The target is a signal transduction histidine kinase from Paenibacillus.

Target sequence: MNDRRDAEQMPLLDMREALEHLSGKTQLYIHMLAVFRKEYADVDAHLEELLREGDGAQAARLAHKLKGAAAHIGAGRLSGLAGELERSLAGHARHDDAARLLAQLKTALMASLEEIGRTAERLTQR

Starting minibinder: DERQRRELKALRERVRRAKRNADRRPDRYNADDKRTKLEQLEPAVEEVEATEGDPRVFLRIARAVNNFMDSVLDDDDDDA

This is the structural model for those sequences.
């Protein structure tokens, strides 16, 4: 599937695709959602602080980690924005201003965390 | 299978190392968050261990968990 052009139309959390990669292991997925939430709930504030301090290298490393973590749980929109931010911090020609990308990432993070919470709650109810 | 055993041992050792580093308390103010993250990673490794049947399914899941750990463990968690 070519989803780079359709990122805005992607679900905030593609649970079905993520579970396929985990061979249907729902409990594993629930644990991964919980870990993601604990690690990345305030990553936007951390990215802002790193950029304010002029530490673009660490900000790029953090964006890279967020990209991977979001991809693993099926948060494709957030993963795509994290990847764009990572590339912007590395100075790639096609990237927009890092501040603008971070603003978009903050919105996507908030929406993704809400969907993660709803999904985890649904998966744990009997 | 010897490859399955090696992969599982590696996953367990990563979690054990992260717990040791958290217990050394390099950053007290977030110690509860690190402990909670590790409490969720341990059962994830147990789900890998409980995977039976096709060795290729086991190795895929083990690698997925290992790659996820790369994305959620920070440098302090992985230090020796």

All structures and binding outcomes here are computed predictions, so experiments might tell a different story.

Problem: Would the binder be predicted to bind better or worse with glutamine in place of Glu47?

Solution: Far worse. Glu47, on the binder's second helix, forms a salt bridge with the target's Lys25 and rests against its Gln27 and Leu28. Glutamine has a similar shape but no charge, and the variant cannot be placed reliably on the target, suggesting that the charge matters here.

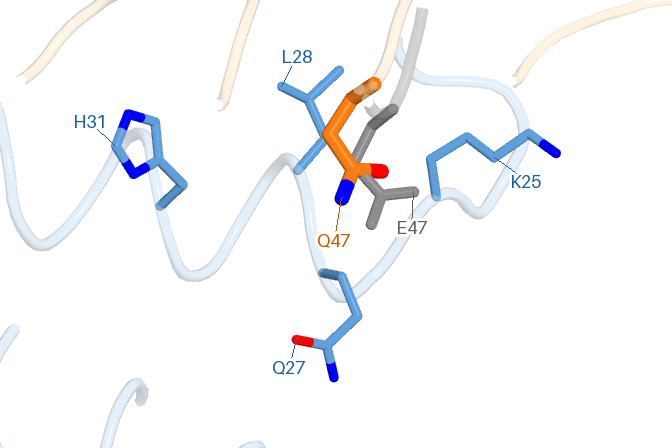
Glutamine in place of Glu47 near target Lys25, Gln27 and Leu28, with the old side chain gray, the new one orange and the target's residues blue. In every panel, a dashed line is a polar contact in that particular model; the text counts only contacts that most of the models share.

Problem: True or false: asparagine in place of Ala44, lysine in place of Val72 and glutamate in place of Asp74 would boost predicted affinity.

Solution: False; predicted affinity drops sharply, and no dependable complex emerges. In the parent sequence, Ala44 and Asp74 only graze the target, while Val72, on the third helix, sits against target Val35. A charge at that nonpolar contact is a plausible culprit, though this trial cannot separate the swaps.

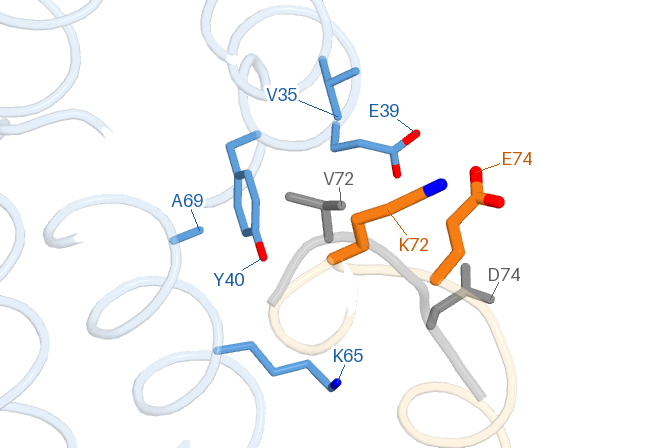
Lysine in place of Val72 and glutamate in place of Asp74, near target Val35, Glu39 and Lys65.

Problem: Is tyrosine in place of Phe68 likely to hurt the interaction?

Solution: Yes, it is predicted to hurt badly. Phe68, on the binder's third helix, nestles against target Met32, Val35 and His72. Tyrosine adds only a hydroxyl, yet the binder's placement becomes uncertain. This largely nonpolar patch may offer neither room nor a hydrogen-bond partner for that group.

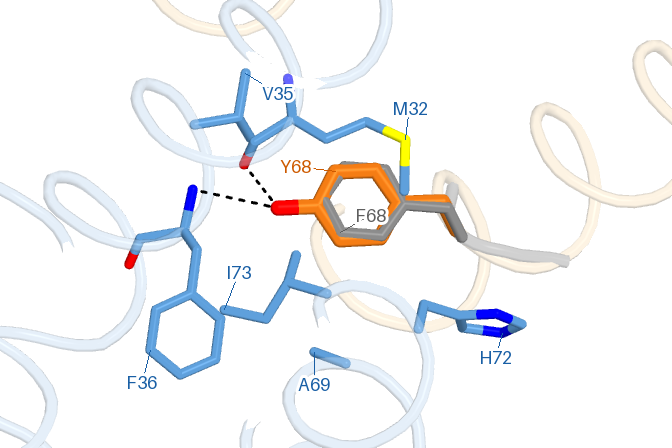
Tyrosine in place of Phe68, among target Met32, Val35, Phe36 and His72.

Problem: Relative to the parent sequence, is a variant with alanine in place of Asp33, aspartate in place of Glu47 and histidine in place of Asp70 modelled as tighter or looser?

Solution: Much looser, by prediction. Ala33 cannot keep Asp33's salt bridge with target Lys38. The shorter Asp47 hydrogen-bonds to the backbone of target Leu28 instead of pairing with Lys25, and binder Gln40 loses its hydrogen bond to target His31. Position 70 stays peripheral. The polar losses probably outweigh a new contact between binder Phe68 and target Ile73.

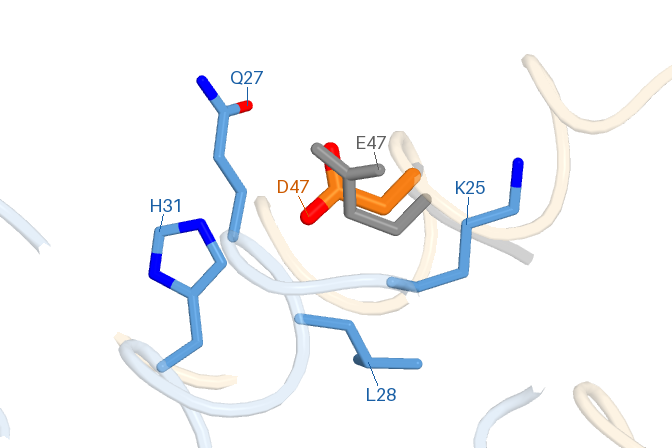
Aspartate in place of Glu47, beside target Lys25, Gln27 and Leu28.

Problem: With phenylalanine in place of Gln40, isoleucine in place of Phe68 and tyrosine in place of Val72, would you expect a stronger or weaker binder?

Solution: The prediction is far weaker, with no trustworthy bound arrangement. Phenylalanine cannot reproduce Gln40's hydrogen bond to target His31, isoleucine removes the ring at 68, and tyrosine adds bulk where valine met target Val35. Any of these could contribute.

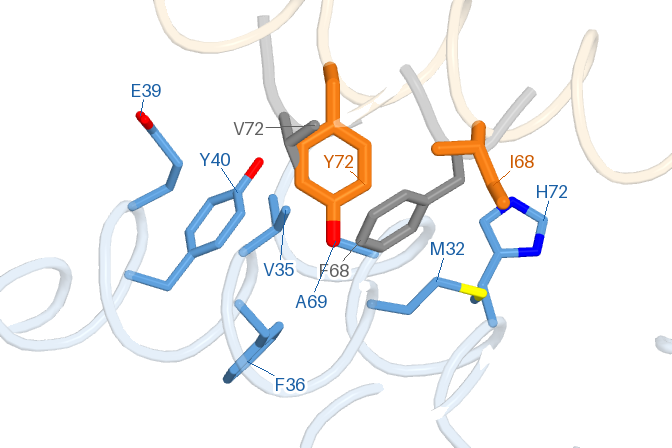
Tyrosine in place of Val72 and isoleucine in place of Phe68, near target Met32, Val35 and Tyr40.

Problem: Would the binder bind better or worse with arginine in place of Val72?

Solution: Far worse, the prediction says, and its position on the target is unresolved. This swap stands alone, so the damage belongs to position 72. A long, charged side chain seems a poor substitute for a compact, nonpolar one against target Val35, which also fits the earlier lysine trial.

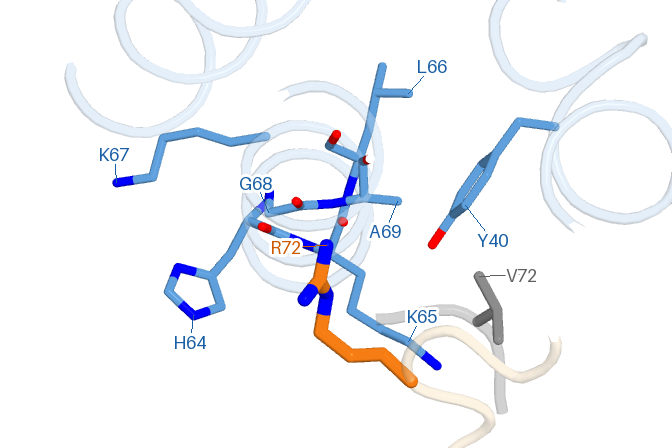
Arginine in place of Val72, laid onto the parent's pose near target Tyr40, Lys65 and Ala69.

Problem: True or false: glutamate in place of Thr36, leucine in place of Ile61 and threonine in place of Val72 would raise computed affinity.

Solution: False; computed affinity falls steeply. The local contacts do little to explain it: Glu36 gains a salt bridge with target Lys38, Leu61 trades target Ser23 for Leu28, and Thr72 still meets target Val35. However, binder Glu47 loses its salt bridge with target Lys25, and threonine brings a hydroxyl to a nonpolar contact. Either might be costly.

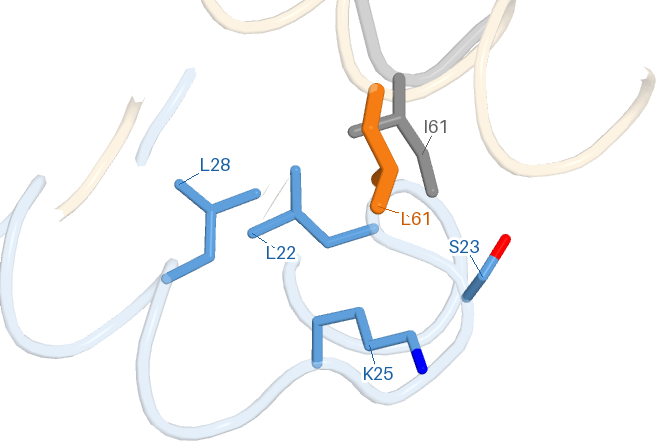
Leucine in place of Ile61, with target Leu22, Ser23, Lys25 and Leu28.

Problem: Are histidine in place of Asp33, tyrosine in place of Asn67 and glutamine in place of Phe68 likely to harm the interaction?

Solution: Yes, severe harm is predicted, and the complex is too uncertain to read. Asn67 only skims target His72 in the parent sequence. The likelier causes are losing the acid that pairs with target Lys38 and turning the nonpolar ring at 68 into a polar amide.

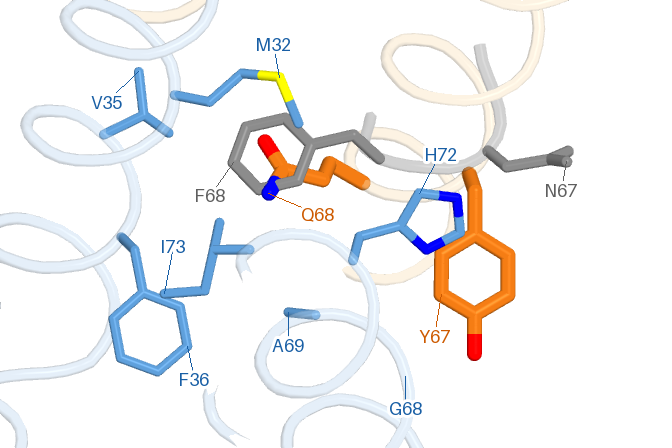
Glutamine in place of Phe68 and tyrosine in place of Asn67, near target Met32, Val35 and His72.

Problem: Is binding expected to be tighter or looser with alanine in place of Ser71, lysine in place of Asp74 and glutamine in place of Asp75?

Solution: It is expected to be much looser. Ala71 keeps serine's contacts, and Lys74 hardly engages the target. Gln75 gives up the salt bridge to target Arg61, and binder Glu47 loses its bridge to target Lys25. New packing of binder Thr51 on target Lys25 and binder Phe68 on target Ile73 apparently fails to compensate.

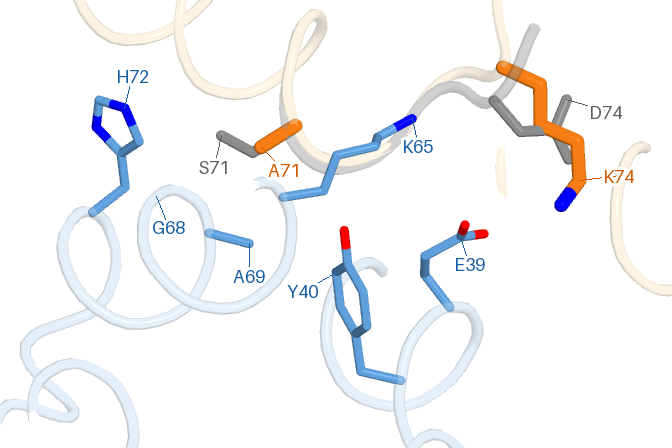
Alanine in place of Ser71 and lysine in place of Asp74, near target Glu39, Tyr40, Lys65 and Ala69.

Problem: With threonine in place of Asp74, would you call the result a stronger or weaker binder?

Solution: Stronger, as modelled, and this variant becomes the parent sequence. Position 74 lies in the loop after the binder's third helix. Aspartate brushes target Lys65, and threonine brushes both Lys65 and Glu39, so direct contacts explain little. Removing a negative charge near target Glu39 may ease repulsion, although that did not rescue the variant carrying Lys74 alongside other swaps.

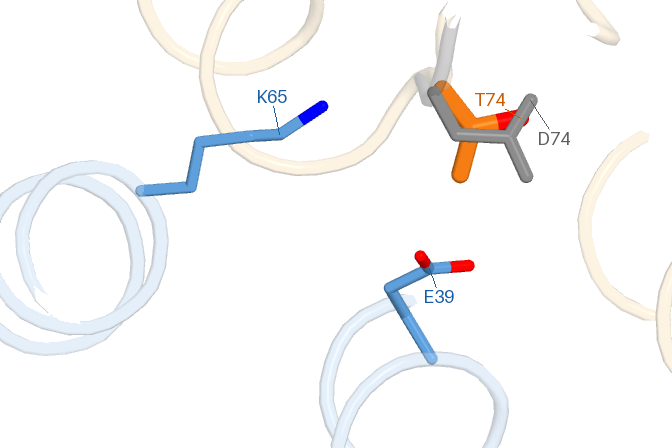
Threonine in place of Asp74, with target Glu39 and Lys65.

Problem: Would binding be better or worse with tyrosine in place of Glu47, glutamate in place of Phe68 and alanine in place of Ser71?

Solution: It is predicted to be far worse, with no convincing fit to the target. The binder loses the acid that pairs with target Lys25 and acquires a charge where its ring met target Met32 and Val35. Both positions have already proved sensitive to milder swaps, making them the likely causes.

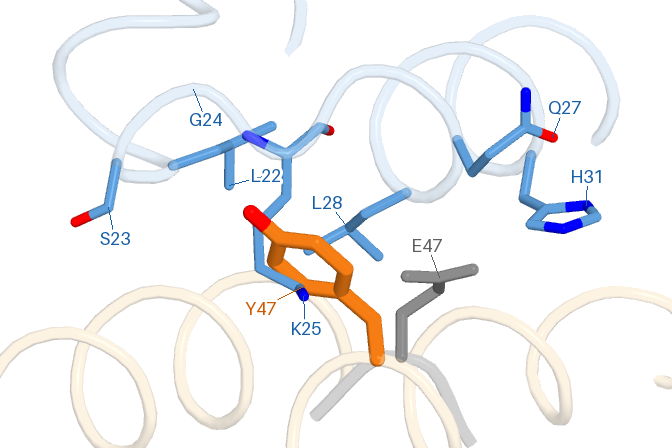
Tyrosine in place of Glu47, laid onto the parent's pose near target Lys25, Gln27 and Leu28.

Problem: True or false: arginine in place of Pro43, methionine in place of Ala44 and alanine in place of Ser71 would boost predicted affinity.

Solution: True, predicted affinity goes up, and all three swaps join Thr74 in the parent sequence. Where Ala44 scarcely reached the target, Met44 lies against its Leu28, His31 and Met32. Arg43 keeps proline's contact with target His31, while Ala71 retains the backbone hydrogen bond to target Tyr40 and the contact with Ala69. Elsewhere, binder Asp75 picks up its salt bridge with target Arg61 again, and Glu47 loses a backbone hydrogen bond to target Lys25.

Methionine plausibly fills spare nonpolar space, and replacing proline and serine may steady the helices, but no swap can claim the credit alone.

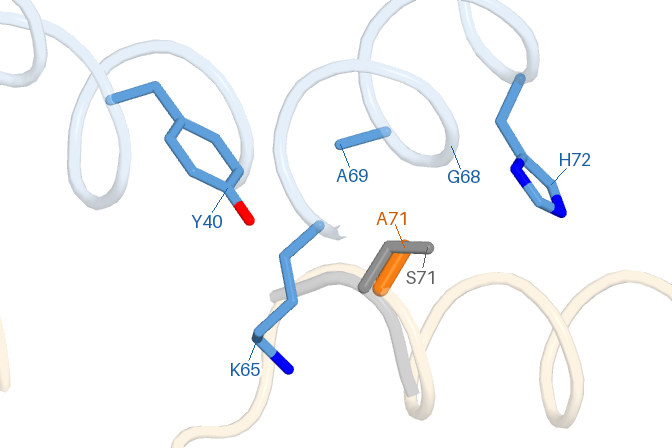
Alanine in place of Ser71, near target Tyr40, Gly68 and Ala69.

Problem: Is isoleucine in place of Ala64 likely to hurt the interaction?

Solution: No, predicted binding stays about the same, and the swap is not kept. Ala64, on the third helix, lightly touches target Leu22 and His72. Isoleucine presses against target His21 and Leu22, and binder Glu47 regains its backbone hydrogen bond to target Lys25. There seems to be room here, but no reward for filling it.

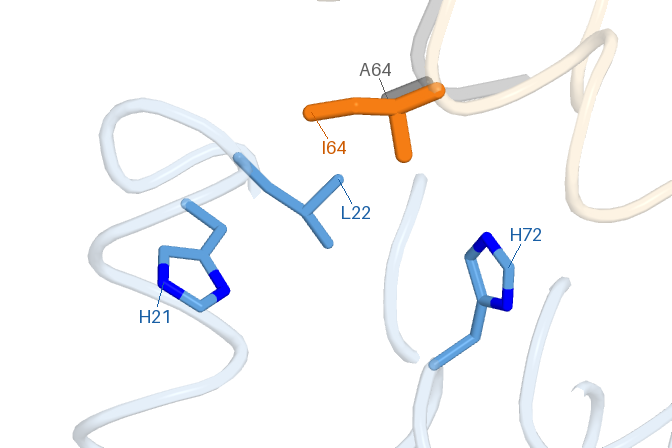
Isoleucine in place of Ala64, with target His21, Leu22 and His72.

Problem: Relative to the parent sequence, do alanine in place of Glu46, isoleucine in place of Ala64 and glycine in place of Asn67 give a tighter or looser binder?

Solution: Neither; computed affinity roughly matches the parent sequence, which stays. Position 46 has no lasting target contact, position 67 remains marginal, and Ile64 packs as in the previous trial. Backbone-mediated hydrogen bonds appear with target His21, Lys25 and His72, while binder Asp75 loses its bridge to target Arg61. These changes may cancel, or may each matter little.

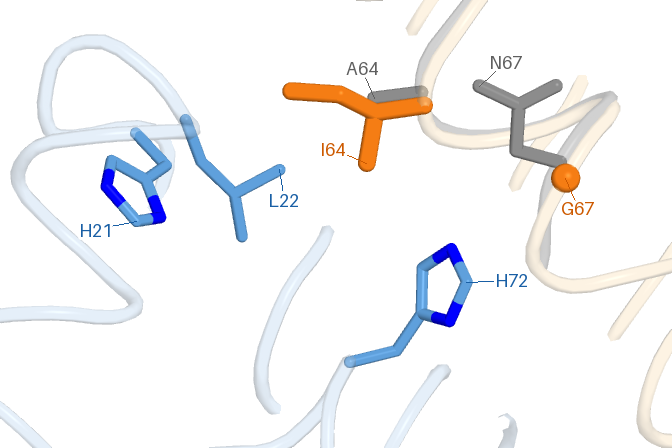
Isoleucine in place of Ala64 and glycine in place of Asn67, near target His21, Leu22 and His72.

Problem: With glutamine in place of Glu13, would you expect a stronger or weaker binder?

Solution: Neither; predicted binding is comparable, and Glu13 stays. Neither residue makes a sustained target contact from this spot on the binder's first helix, which probably explains why the charge makes little difference.

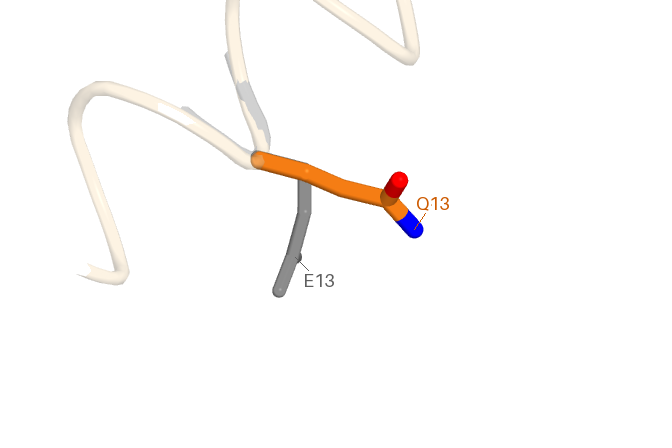
Glutamine in place of Glu13, with no target residue close enough to draw.

Problem: Would the binder do better or worse with histidine in place of Gln40, glutamine in place of Arg60 and isoleucine in place of Ala64?

Solution: Neither; modelled binding is similar, so the parent sequence stands. His40 preserves the hydrogen bond to target His31 and the contact with Ala34. Gln60 hydrogen-bonds to the backbone of target His21, where arginine reached Ser23. Ile64 again meets target His21 and Leu22, while binder Ile61 loses contact with target Lys25. The polar replacements appear to do comparable jobs.

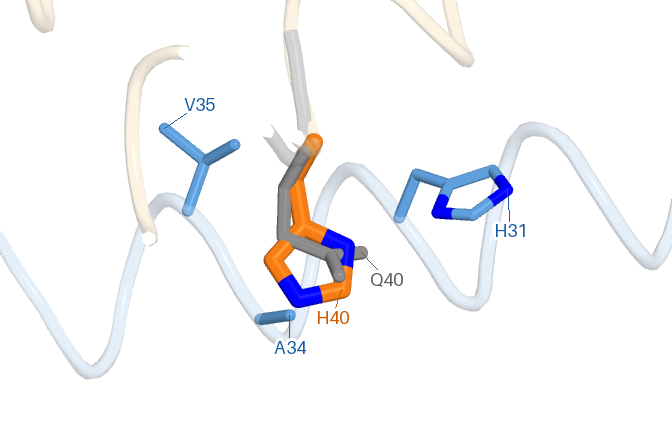
Histidine in place of Gln40, beside target His31, Ala34 and Val35.

Problem: True or false: aspartate in place of Phe68, glutamate in place of Asp70 and methionine in place of Asp75 would increase modelled affinity.

Solution: False; modelled affinity plunges, and no credible binding geometry remains. Methionine cannot form a salt bridge with target Arg61, but the chief suspect is the small, charged aspartate replacing the ring that lay against target Met32 and Val35. That reading fits every variant at position 68.

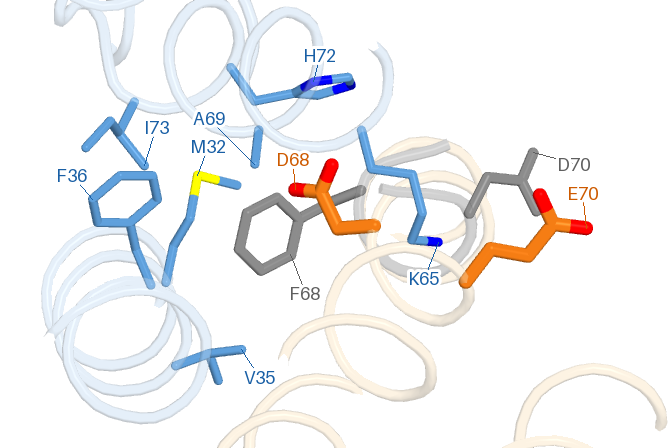
Aspartate in place of Phe68 and glutamate in place of Asp70, laid onto the parent's pose near target Met32, Val35, Lys65 and His72.

Problem: Is glutamate in place of Asp77 likely to hurt the interaction?

Solution: No, it is predicted to stay much the same, and the swap is left behind. This binder loop residue sits near the like-charged target Glu39. Glutamate keeps the negative charge, so any repulsion presumably persists.

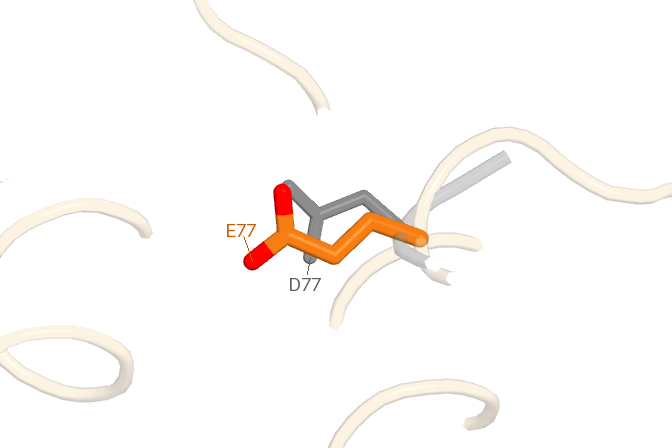
Glutamate in place of Asp77, with no target residue near enough to appear.

The best design overall carries arginine in place of Pro43, methionine in place of Ala44, alanine in place of Ser71 and threonine in place of Asp74. It is predicted to bind far better than the start, with a confidently modelled interface.

Final sequence: DERQRRELKALRERVRRAKRNADRRPDRYNADDKRTKLEQLERMVEEVEATEGDPRVFLRIARAVNNFMDAVLTDDDDDA

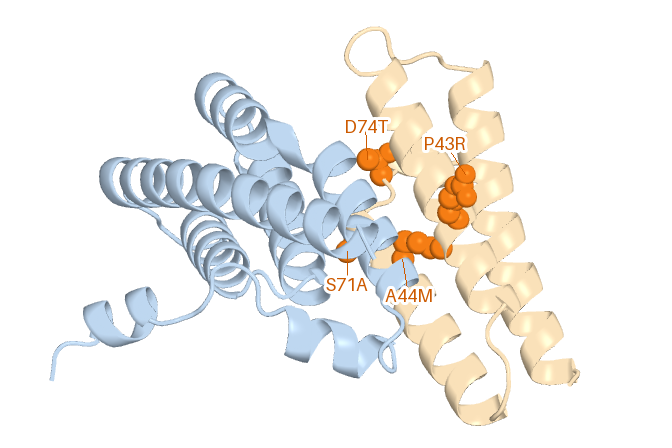
The whole final complex, with the target pale blue, the binder pale orange and side chains that differ from the start as orange spheres.

The predictions favor a binder whose second and third helices cover the target's nonpolar Leu28, Met32 and Val35. Phenylalanine at 68 and compact, nonpolar valine at 72 are the clearest preferences, with binder Leu41, Ile61 and Val65 extending the packing. Methionine at 44 is favored in combination with Arg43 and Ala71.

Around that core, the predictions favor glutamate at 47. Its salt bridge with target Lys25 may not be the whole reason, since in the final design it shows only packing against target Gln27 and Leu28. The final binder also pairs Asp33, Lys37 and Asp75 with target Lys38, Glu39 and Arg61, respectively, though no trial isolates those pairs. Hydrogen-bonding side chains appear to suit positions 40 and 60, and neutral threonine is preferred to aspartate at 74.

The predictions argue against replacing Phe68, even with tyrosine, putting charge or bulk at 72, or neutralizing Glu47. Extra contact alone is no guarantee, as isoleucine at 64 touches more of the target without improving predicted binding.